Scientist: The target is the dinitrogenase iron-molybdenum cofactor biosynthesis protein from Methanofollis.

Target sequence: MKIAVATDGEGGLDAIVATDFGRGETFTLVEVEGEAIAAVRVVANEGRRMAQGAGIAAADQVLEEGVDAVAGGHFGPHGEEIFREEGIDLVYIPKVTAREAVERYLAHLKGA

Starting minibinder: KIRRRRVLFRIIKRYKKKLREKLENGDDPEEIREIFSFLFNLIQYLLNNKLSFFKEHDDDDNIIYYDDDDDDDDDDAKKKKQ

Structure prediction before any mutation:
Amino acid sequence: MKIAVATDGEGGLDAIVATDFGRGETFTLVEVEGEAIAAVRVVANEGRRMAQGAGIAAADQVLEEGVDAVAGGHFGPHGEEIFREEGIDLVYIPKVTAREAVERYLAHLKGA
Amino acid sequence: KIRRRRVLFRIIKRYKKKLREKLENGDDPEEIREIFSFLFNLIQYLLNNKLSFFKEHDDDDNIIYYDDDDDDDDDDAKKKKQ
């Protein structure tokens, strides 16, 4: 499975989850196989500085990566709706590392 | 797995149908307004950032839009800059 985490700074598993999904500096793309992180890739959030529509632009960019879940802080109403329509899990978990966000999401799935 | 570069177009189609049904049923005006706002912003995004990408790149008014790009493999097929 693949998880996109909106991250501050240069991104990566040790980066802090951005408080606004559409305005974070990077997306940290985490591939998980079984219960283990198999790959990590970081891309710049291309729409973060848009005057309007940053949430839609972020969702559009992330959808092209083919994710099963997204993690961040505030998603905004339009980004949230896009992810819901595509059946992508939304994880609201600001102020932790991307690693912690992924690990807590995986633990949640295991408990379900 | 399969990536849909046109996911936003599919969502637009579904919400246009939803809006039409709610207007015909005389549903809550605030719900109708919210659906319209979502559609408006989504369409504006596509016009300004996806479809107009070739227009800005070309820097003139002779842009041929893709007539169909429902393929999700970055078809990249046809764009006519001039």

All structures here, and all verdicts on whether binding rises, falls or holds, are computed rather than measured.

The first design swaps R3→K/N49→L in the binder. R3, in the opening loop, has no lasting contact, and N49, on helix 2, grazes target M50. How does it fare against the starting binder?

Colleague: About equally, by prediction. Neither new residue holds on to the target, though binder R4 gains a salt bridge to target E64. The starting binder remains our working design, the one each new swap is made on.

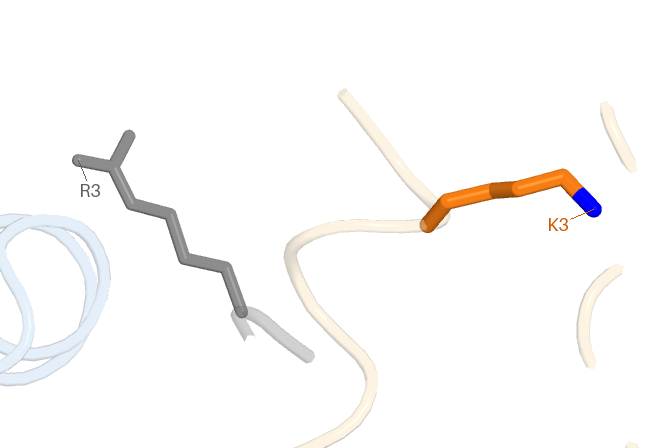
R3→K, with the old binder laid onto the new pose and no target residue near enough to draw; close-ups show old side chains in gray, new ones in orange and target residues in blue. In every panel, a dashed line is a polar contact in that particular model; only those that persist from model to model count as bonds in the text.

Scientist: Binder R5 forms a salt bridge with target E64, while Y15, on helix 1, packs against and hydrogen-bonds to target E81 and E85. Is R5→Q/Y15→F harmful or helpful?

Colleague: Neither, the prediction suggests, so we don't keep it. Q5 loses the bridge, and F15 keeps the packing without the hydrogen bonds. Those polar links seem dispensable, perhaps because water competes for them.

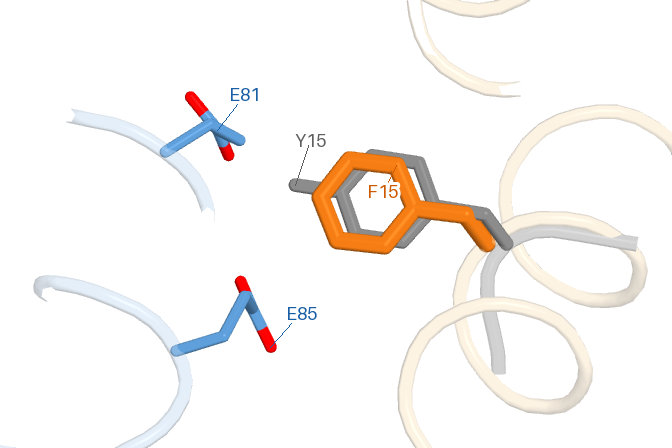
Y15→F beside target E81 and E85.

Scientist: K50, on binder helix 2, pairs with target D60 and E64, and D76, on helix 4, has no steady partner. True or false: K50→R/D76→A would cost some binding.

Colleague: False; predicted binding is retained, and the working design stands. Arginine keeps the positive charge and both salt bridges, while A76 stays out of the interface.

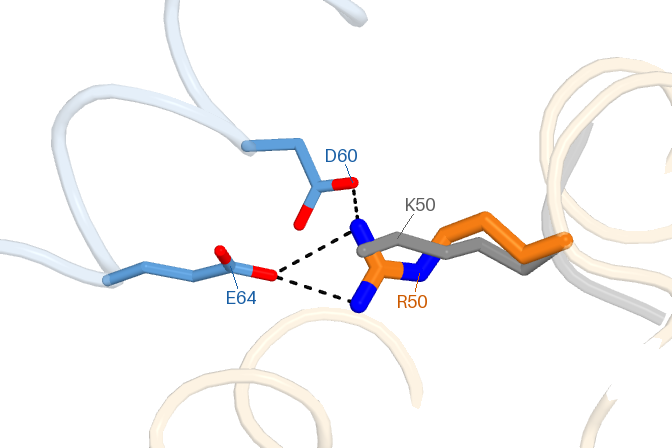
K50→R with target D60 and E64.

Scientist: On binder helix 1, V7 rests against target L63 and E86, and I11 against I82, E85 and E86. V7→I/I11→L: good idea or bad idea?

Colleague: Neither, really. Modelled binding holds steady, and neither swap is adopted. I7 keeps both neighbours, and L11 keeps I82 and E85 but leaves E86. This surface apparently tolerates modest changes in hydrophobic shape.

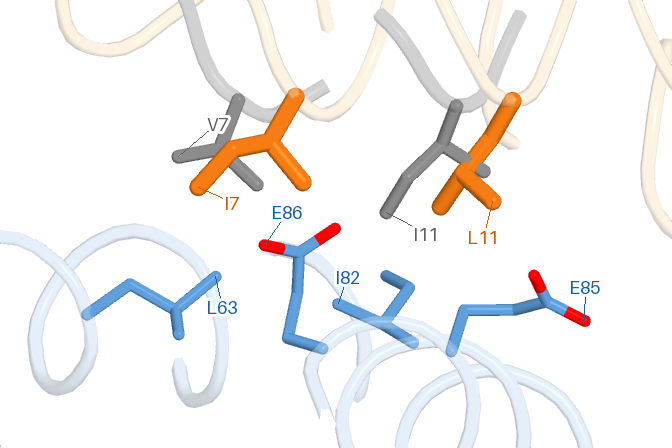
V7→I/I11→L among target L63, I82, E85 and E86.

Scientist: Y45, on binder helix 2, lies against target M50, I56, A57 and D60 and hydrogen-bonds to D60. Binder N49 just brushes M50. Does Y45→Q/N49→I disrupt association?

Colleague: Yes, it is predicted to, and we drop it. No reliable pose emerges, so there are no new contacts to read. I suspect the missing ring, since glutamine would cover that largely nonpolar patch poorly and position 49 already tolerated leucine.

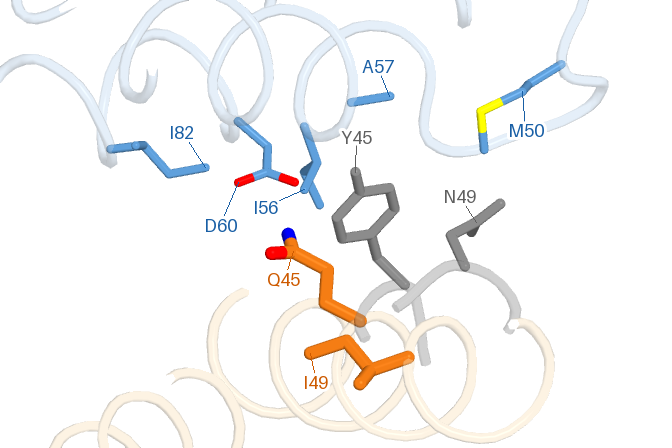
Y45→Q/N49→I laid onto the earlier pose, near target M50, I56, A57, D60 and I82.

Scientist: Binder R10, on helix 1, bridges to target E86, and binder K50 to D60 and E64. In the model, does R10→Q/K50→F tighten or loosen the complex?

Colleague: Neither; it comes out about level, and the working design stays. The pose shifts, and neither Q10 nor F50 finds a lasting partner. These salt bridges look nonessential, although the shift may compensate for their loss.

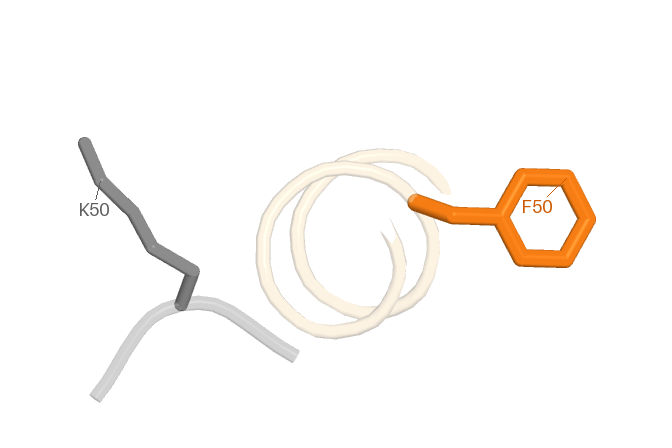
K50→F, with the old binder laid onto the new pose and no target residue within drawing range.

Scientist: On binder helix 2, N41 sits against target H78, and L42 against target I56. How does N41→Y/L42→W compare with the working design?

Colleague: It is predicted to fare worse and is set aside. Its placement is too uncertain to assign contacts. Two bulky rings may crowd a closely fitting helix face, but either swap could be responsible.

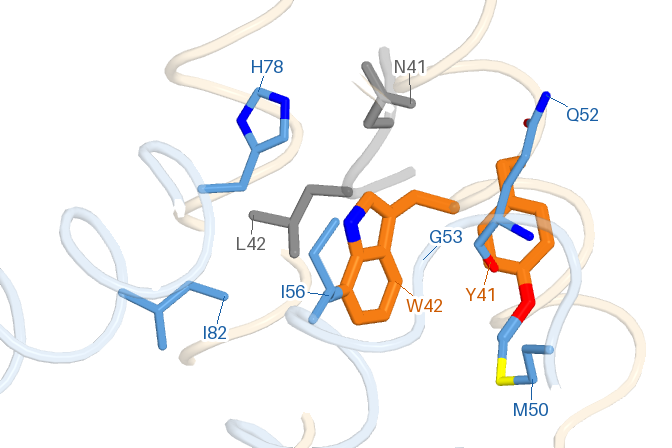
N41→Y/L42→W near target M50, G53, I56, H78 and I82.

Scientist: F38, also on binder helix 2, nestles against target H78, E81 and I82, a turn away from L42's contact with I56. Is F38→K/L42→V harmful or helpful?

Colleague: Harmful, going by the prediction, so both residues stay as they were. No dependable pose is found. Lysine could in principle pair with E81, but it lacks the flat ring, and valine has less reach than leucine. Both probably weaken hydrophobic packing.

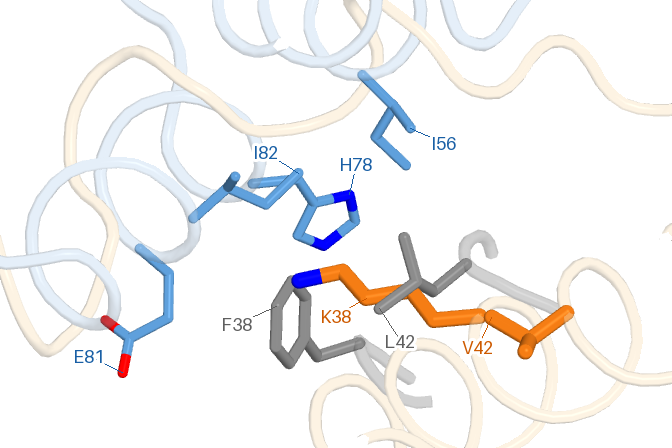
F38→K/L42→V laid onto the earlier pose, by target I56, H78, E81 and I82.

Scientist: Binder R3 has no steady contact, while Y15 packs and hydrogen-bonds with target E81 and E85. True or false: R3→K/Y15→W would sacrifice binding.

Colleague: False; computed binding is about the same, and we carry neither forward. K3 stays free. W15 lies against both glutamates and hydrogen-bonds to E85. With phenylalanine also tolerated, any of these three rings seems to serve.

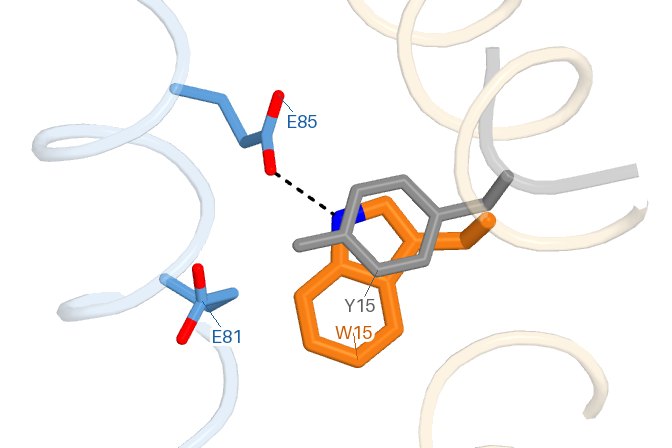
Y15→W against target E81 and E85.

Scientist: Now the unengaged R3 is swapped along with S37, which sits on binder helix 2 and skims target H78. R3→K/S37→N: good or bad for binding?

Colleague: Neither; expected binding holds, as does the working design. K3 is still unpartnered, and N37 only skims H78, so both positions look peripheral. Elsewhere, binder R4 gains a bridge to target E64, and binder V7 loses target L63.

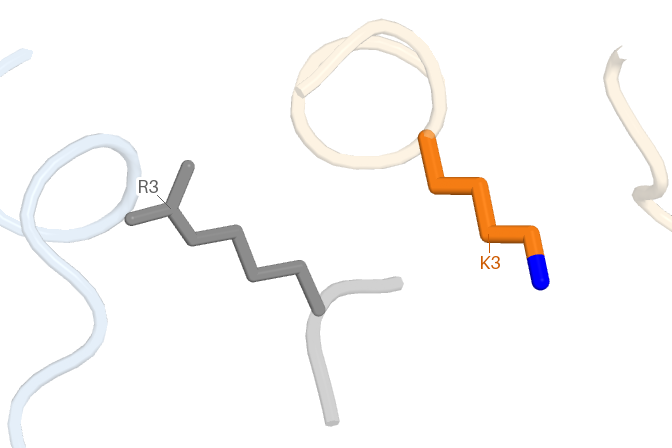
R3→K, with the old binder laid onto the new pose and no target residue close enough to show.

Scientist: Binder I11 touches target I82, E85 and E86, and binder Y45 covers M50, I56, A57 and D60. Does I11→L/Y45→R interfere with association?

Colleague: Yes, predicted association suffers, with no trustworthy pose, and the pair is discarded. L11 was tolerated alongside I7, which points to position 45. Arginine might complement target D60, but it is probably a poor substitute for a ring over I56 and A57.

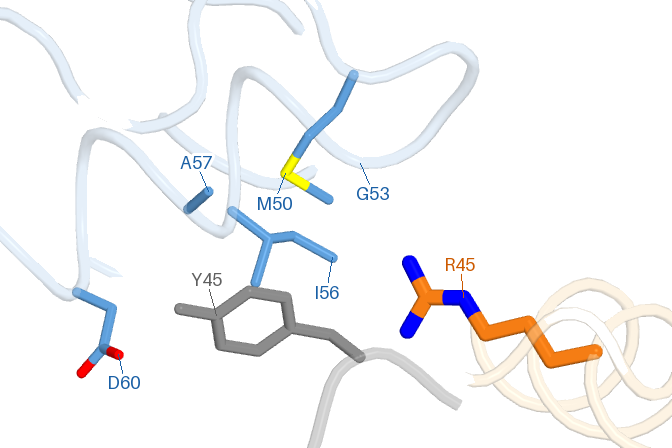
Y45→R laid onto the earlier pose, near target M50, G53, I56, A57 and D60.

Scientist: In the binder's opening loop, K1 has no lasting contact and R5 bridges to target E64. Does K1→S/R5→G tighten or loosen the modelled complex?

Colleague: It tightens it, and this becomes the working design. S1 has no steady partner, G5 grazes target D60, and binder K18 gains a salt bridge to target E85. Glutamine at 5 also removed the E64 bridge, without a gain, so that loss alone is an unlikely cause. Glycine may let the loop settle closer, though S1 could contribute.

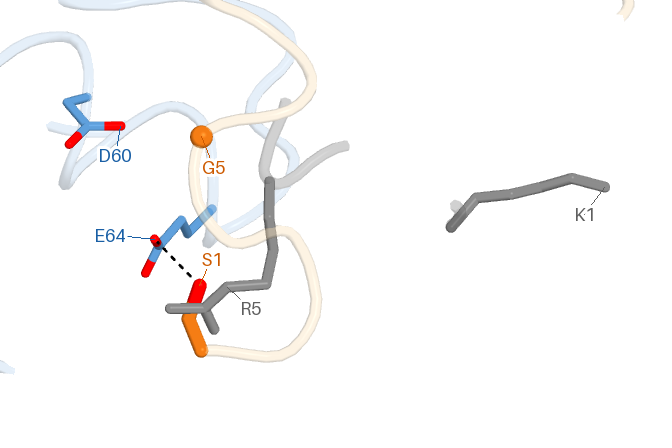
K1→S/R5→G with target D60 and E64.

Scientist: Binder N41 leans on target H78, and Y45 on the patch around target I56 and D60. How does N41→Q/Y45→Q fare against the new working design?

Colleague: Far worse, as predicted by the model, which cannot place it reliably. We leave it behind. Q41 may share the blame, but every design lacking Y45 has lost ground, suggesting that the tyrosine is an anchor.

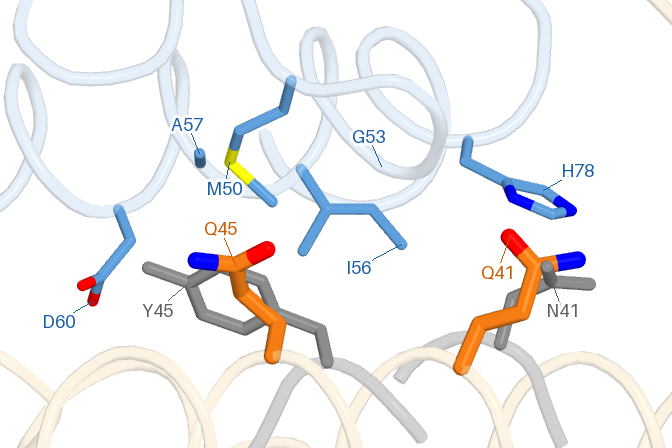
N41→Q/Y45→Q near target M50, G53, I56, A57, D60 and H78.

Scientist: Neither I2, in the binder's loop, nor D67, on its helix 3, makes steady contact with the target. Is I2→P/D67→R harmful or helpful?

Colleague: Helpful, according to the prediction, and both swaps join the working design. Neither new residue engages the target, but binder R4 now packs against target Q61, and G5's backbone hydrogen-bonds to target D60. Proline may steady the loop, while R67 reduces the binder's negative charge against an acidic target. The contacts can't separate these explanations.

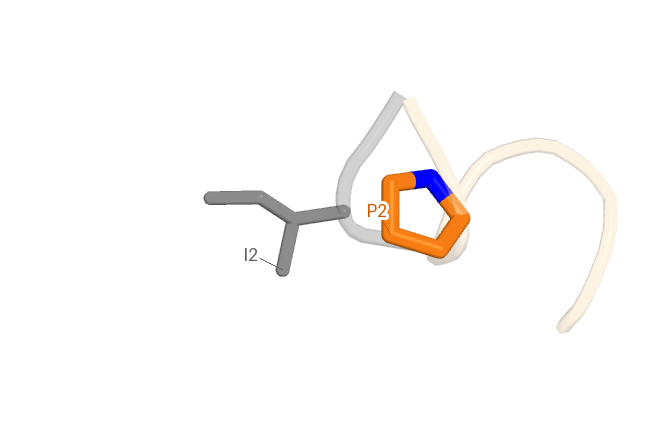
I2→P, with the old binder laid onto the new pose and no target residue near enough to appear.

Scientist: L8, on binder helix 1, touches target D60 and I82, while E34, on helix 2, has no stable contact. True or false: L8→V/E34→F would cost binding.

Colleague: False; predicted binding improves greatly, making this the working design. V8 keeps D60 but gives up I82, and F34 packs against target H78 and E81. The ring plausibly extends the surface that binder F38 covers, while removing a negative charge near E81. Neither swap appears alone, so V8 may matter too.

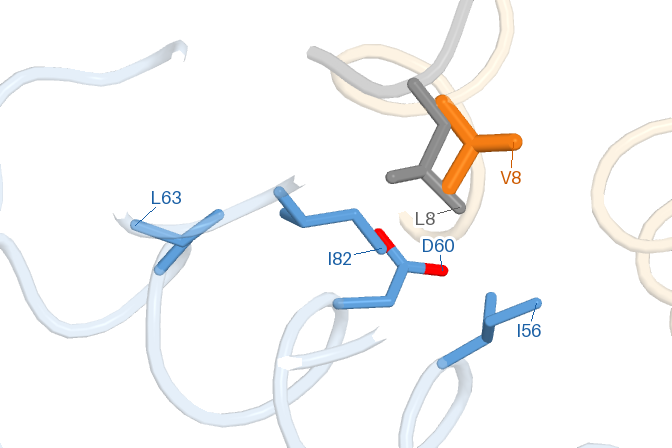
L8→V among target I56, D60, L63 and I82.

Scientist: R6, on binder helix 1, has no steady partner, and L42 now contacts both I56 and I82 on the target. R6→K/L42→R: good idea or bad idea?

Colleague: The model takes a dim view: expected binding drops sharply, no convincing pose remains, and the swaps are rejected. R6→K is conservative, so the likelier cause is a charge forced between two isoleucines.

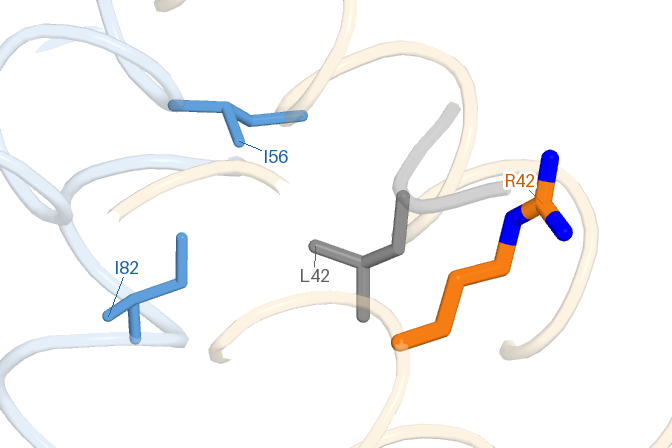
L42→R laid onto the earlier pose, beside target I56 and I82.

Scientist: Which design comes out best overall?

Colleague: The one carrying K1→S/I2→P/R5→G/L8→V/E34→F/D67→R. Its interface is confidently modelled, and it is predicted to bind far better than the starting binder.

Final sequence: SPRRGRVVFRIIKRYKKKLREKLENGDDPEEIRFIFSFLFNLIQYLLNNKLSFFKEHDDDDNIIYYRDDDDDDDDDAKKKKQ

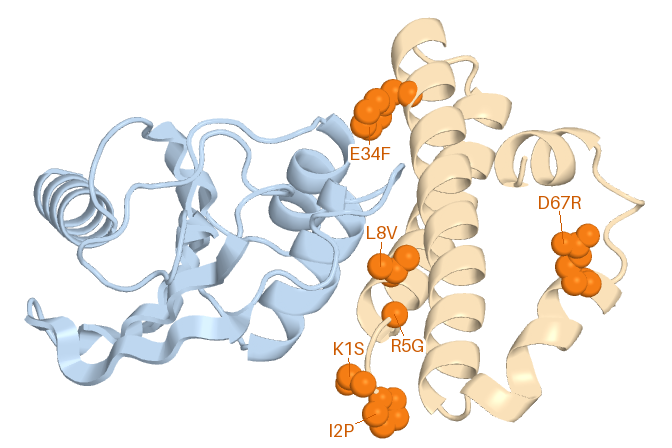
The whole final complex, with the target in pale blue, the binder in pale orange and side chains that differ from the start as orange spheres.

Scientist: So what does this target want from a binder?

Colleague: The predictions favor a hydrophobic face on binder helix 2. That means tyrosine at 45 over target I56, A57 and D60, leucine at 42 against I56 and I82, and phenylalanines at 34 and 38 by H78 and E81, with a modest N41 alongside. These preferences are inferred from paired swaps.

On binder helix 1, they favor aliphatic residues at 7, 8 and 11 and an aromatic at 15. Binder R10, R14 and K18 meet target E85 and E86, although the salt bridges that were swapped away proved expendable in the model. The opening loop does best with S1, P2 and G5, in a pose where R4 reaches target E46 and E64 and the backbone bonds to D60 and E64.

Avoid trading the side chains at binder 38, 42 or 45 for polar or charged ones, and be wary of resizing 41 or 42. Acidic as this target is, the predictions favor preserving that packing over adding positive charge in its place.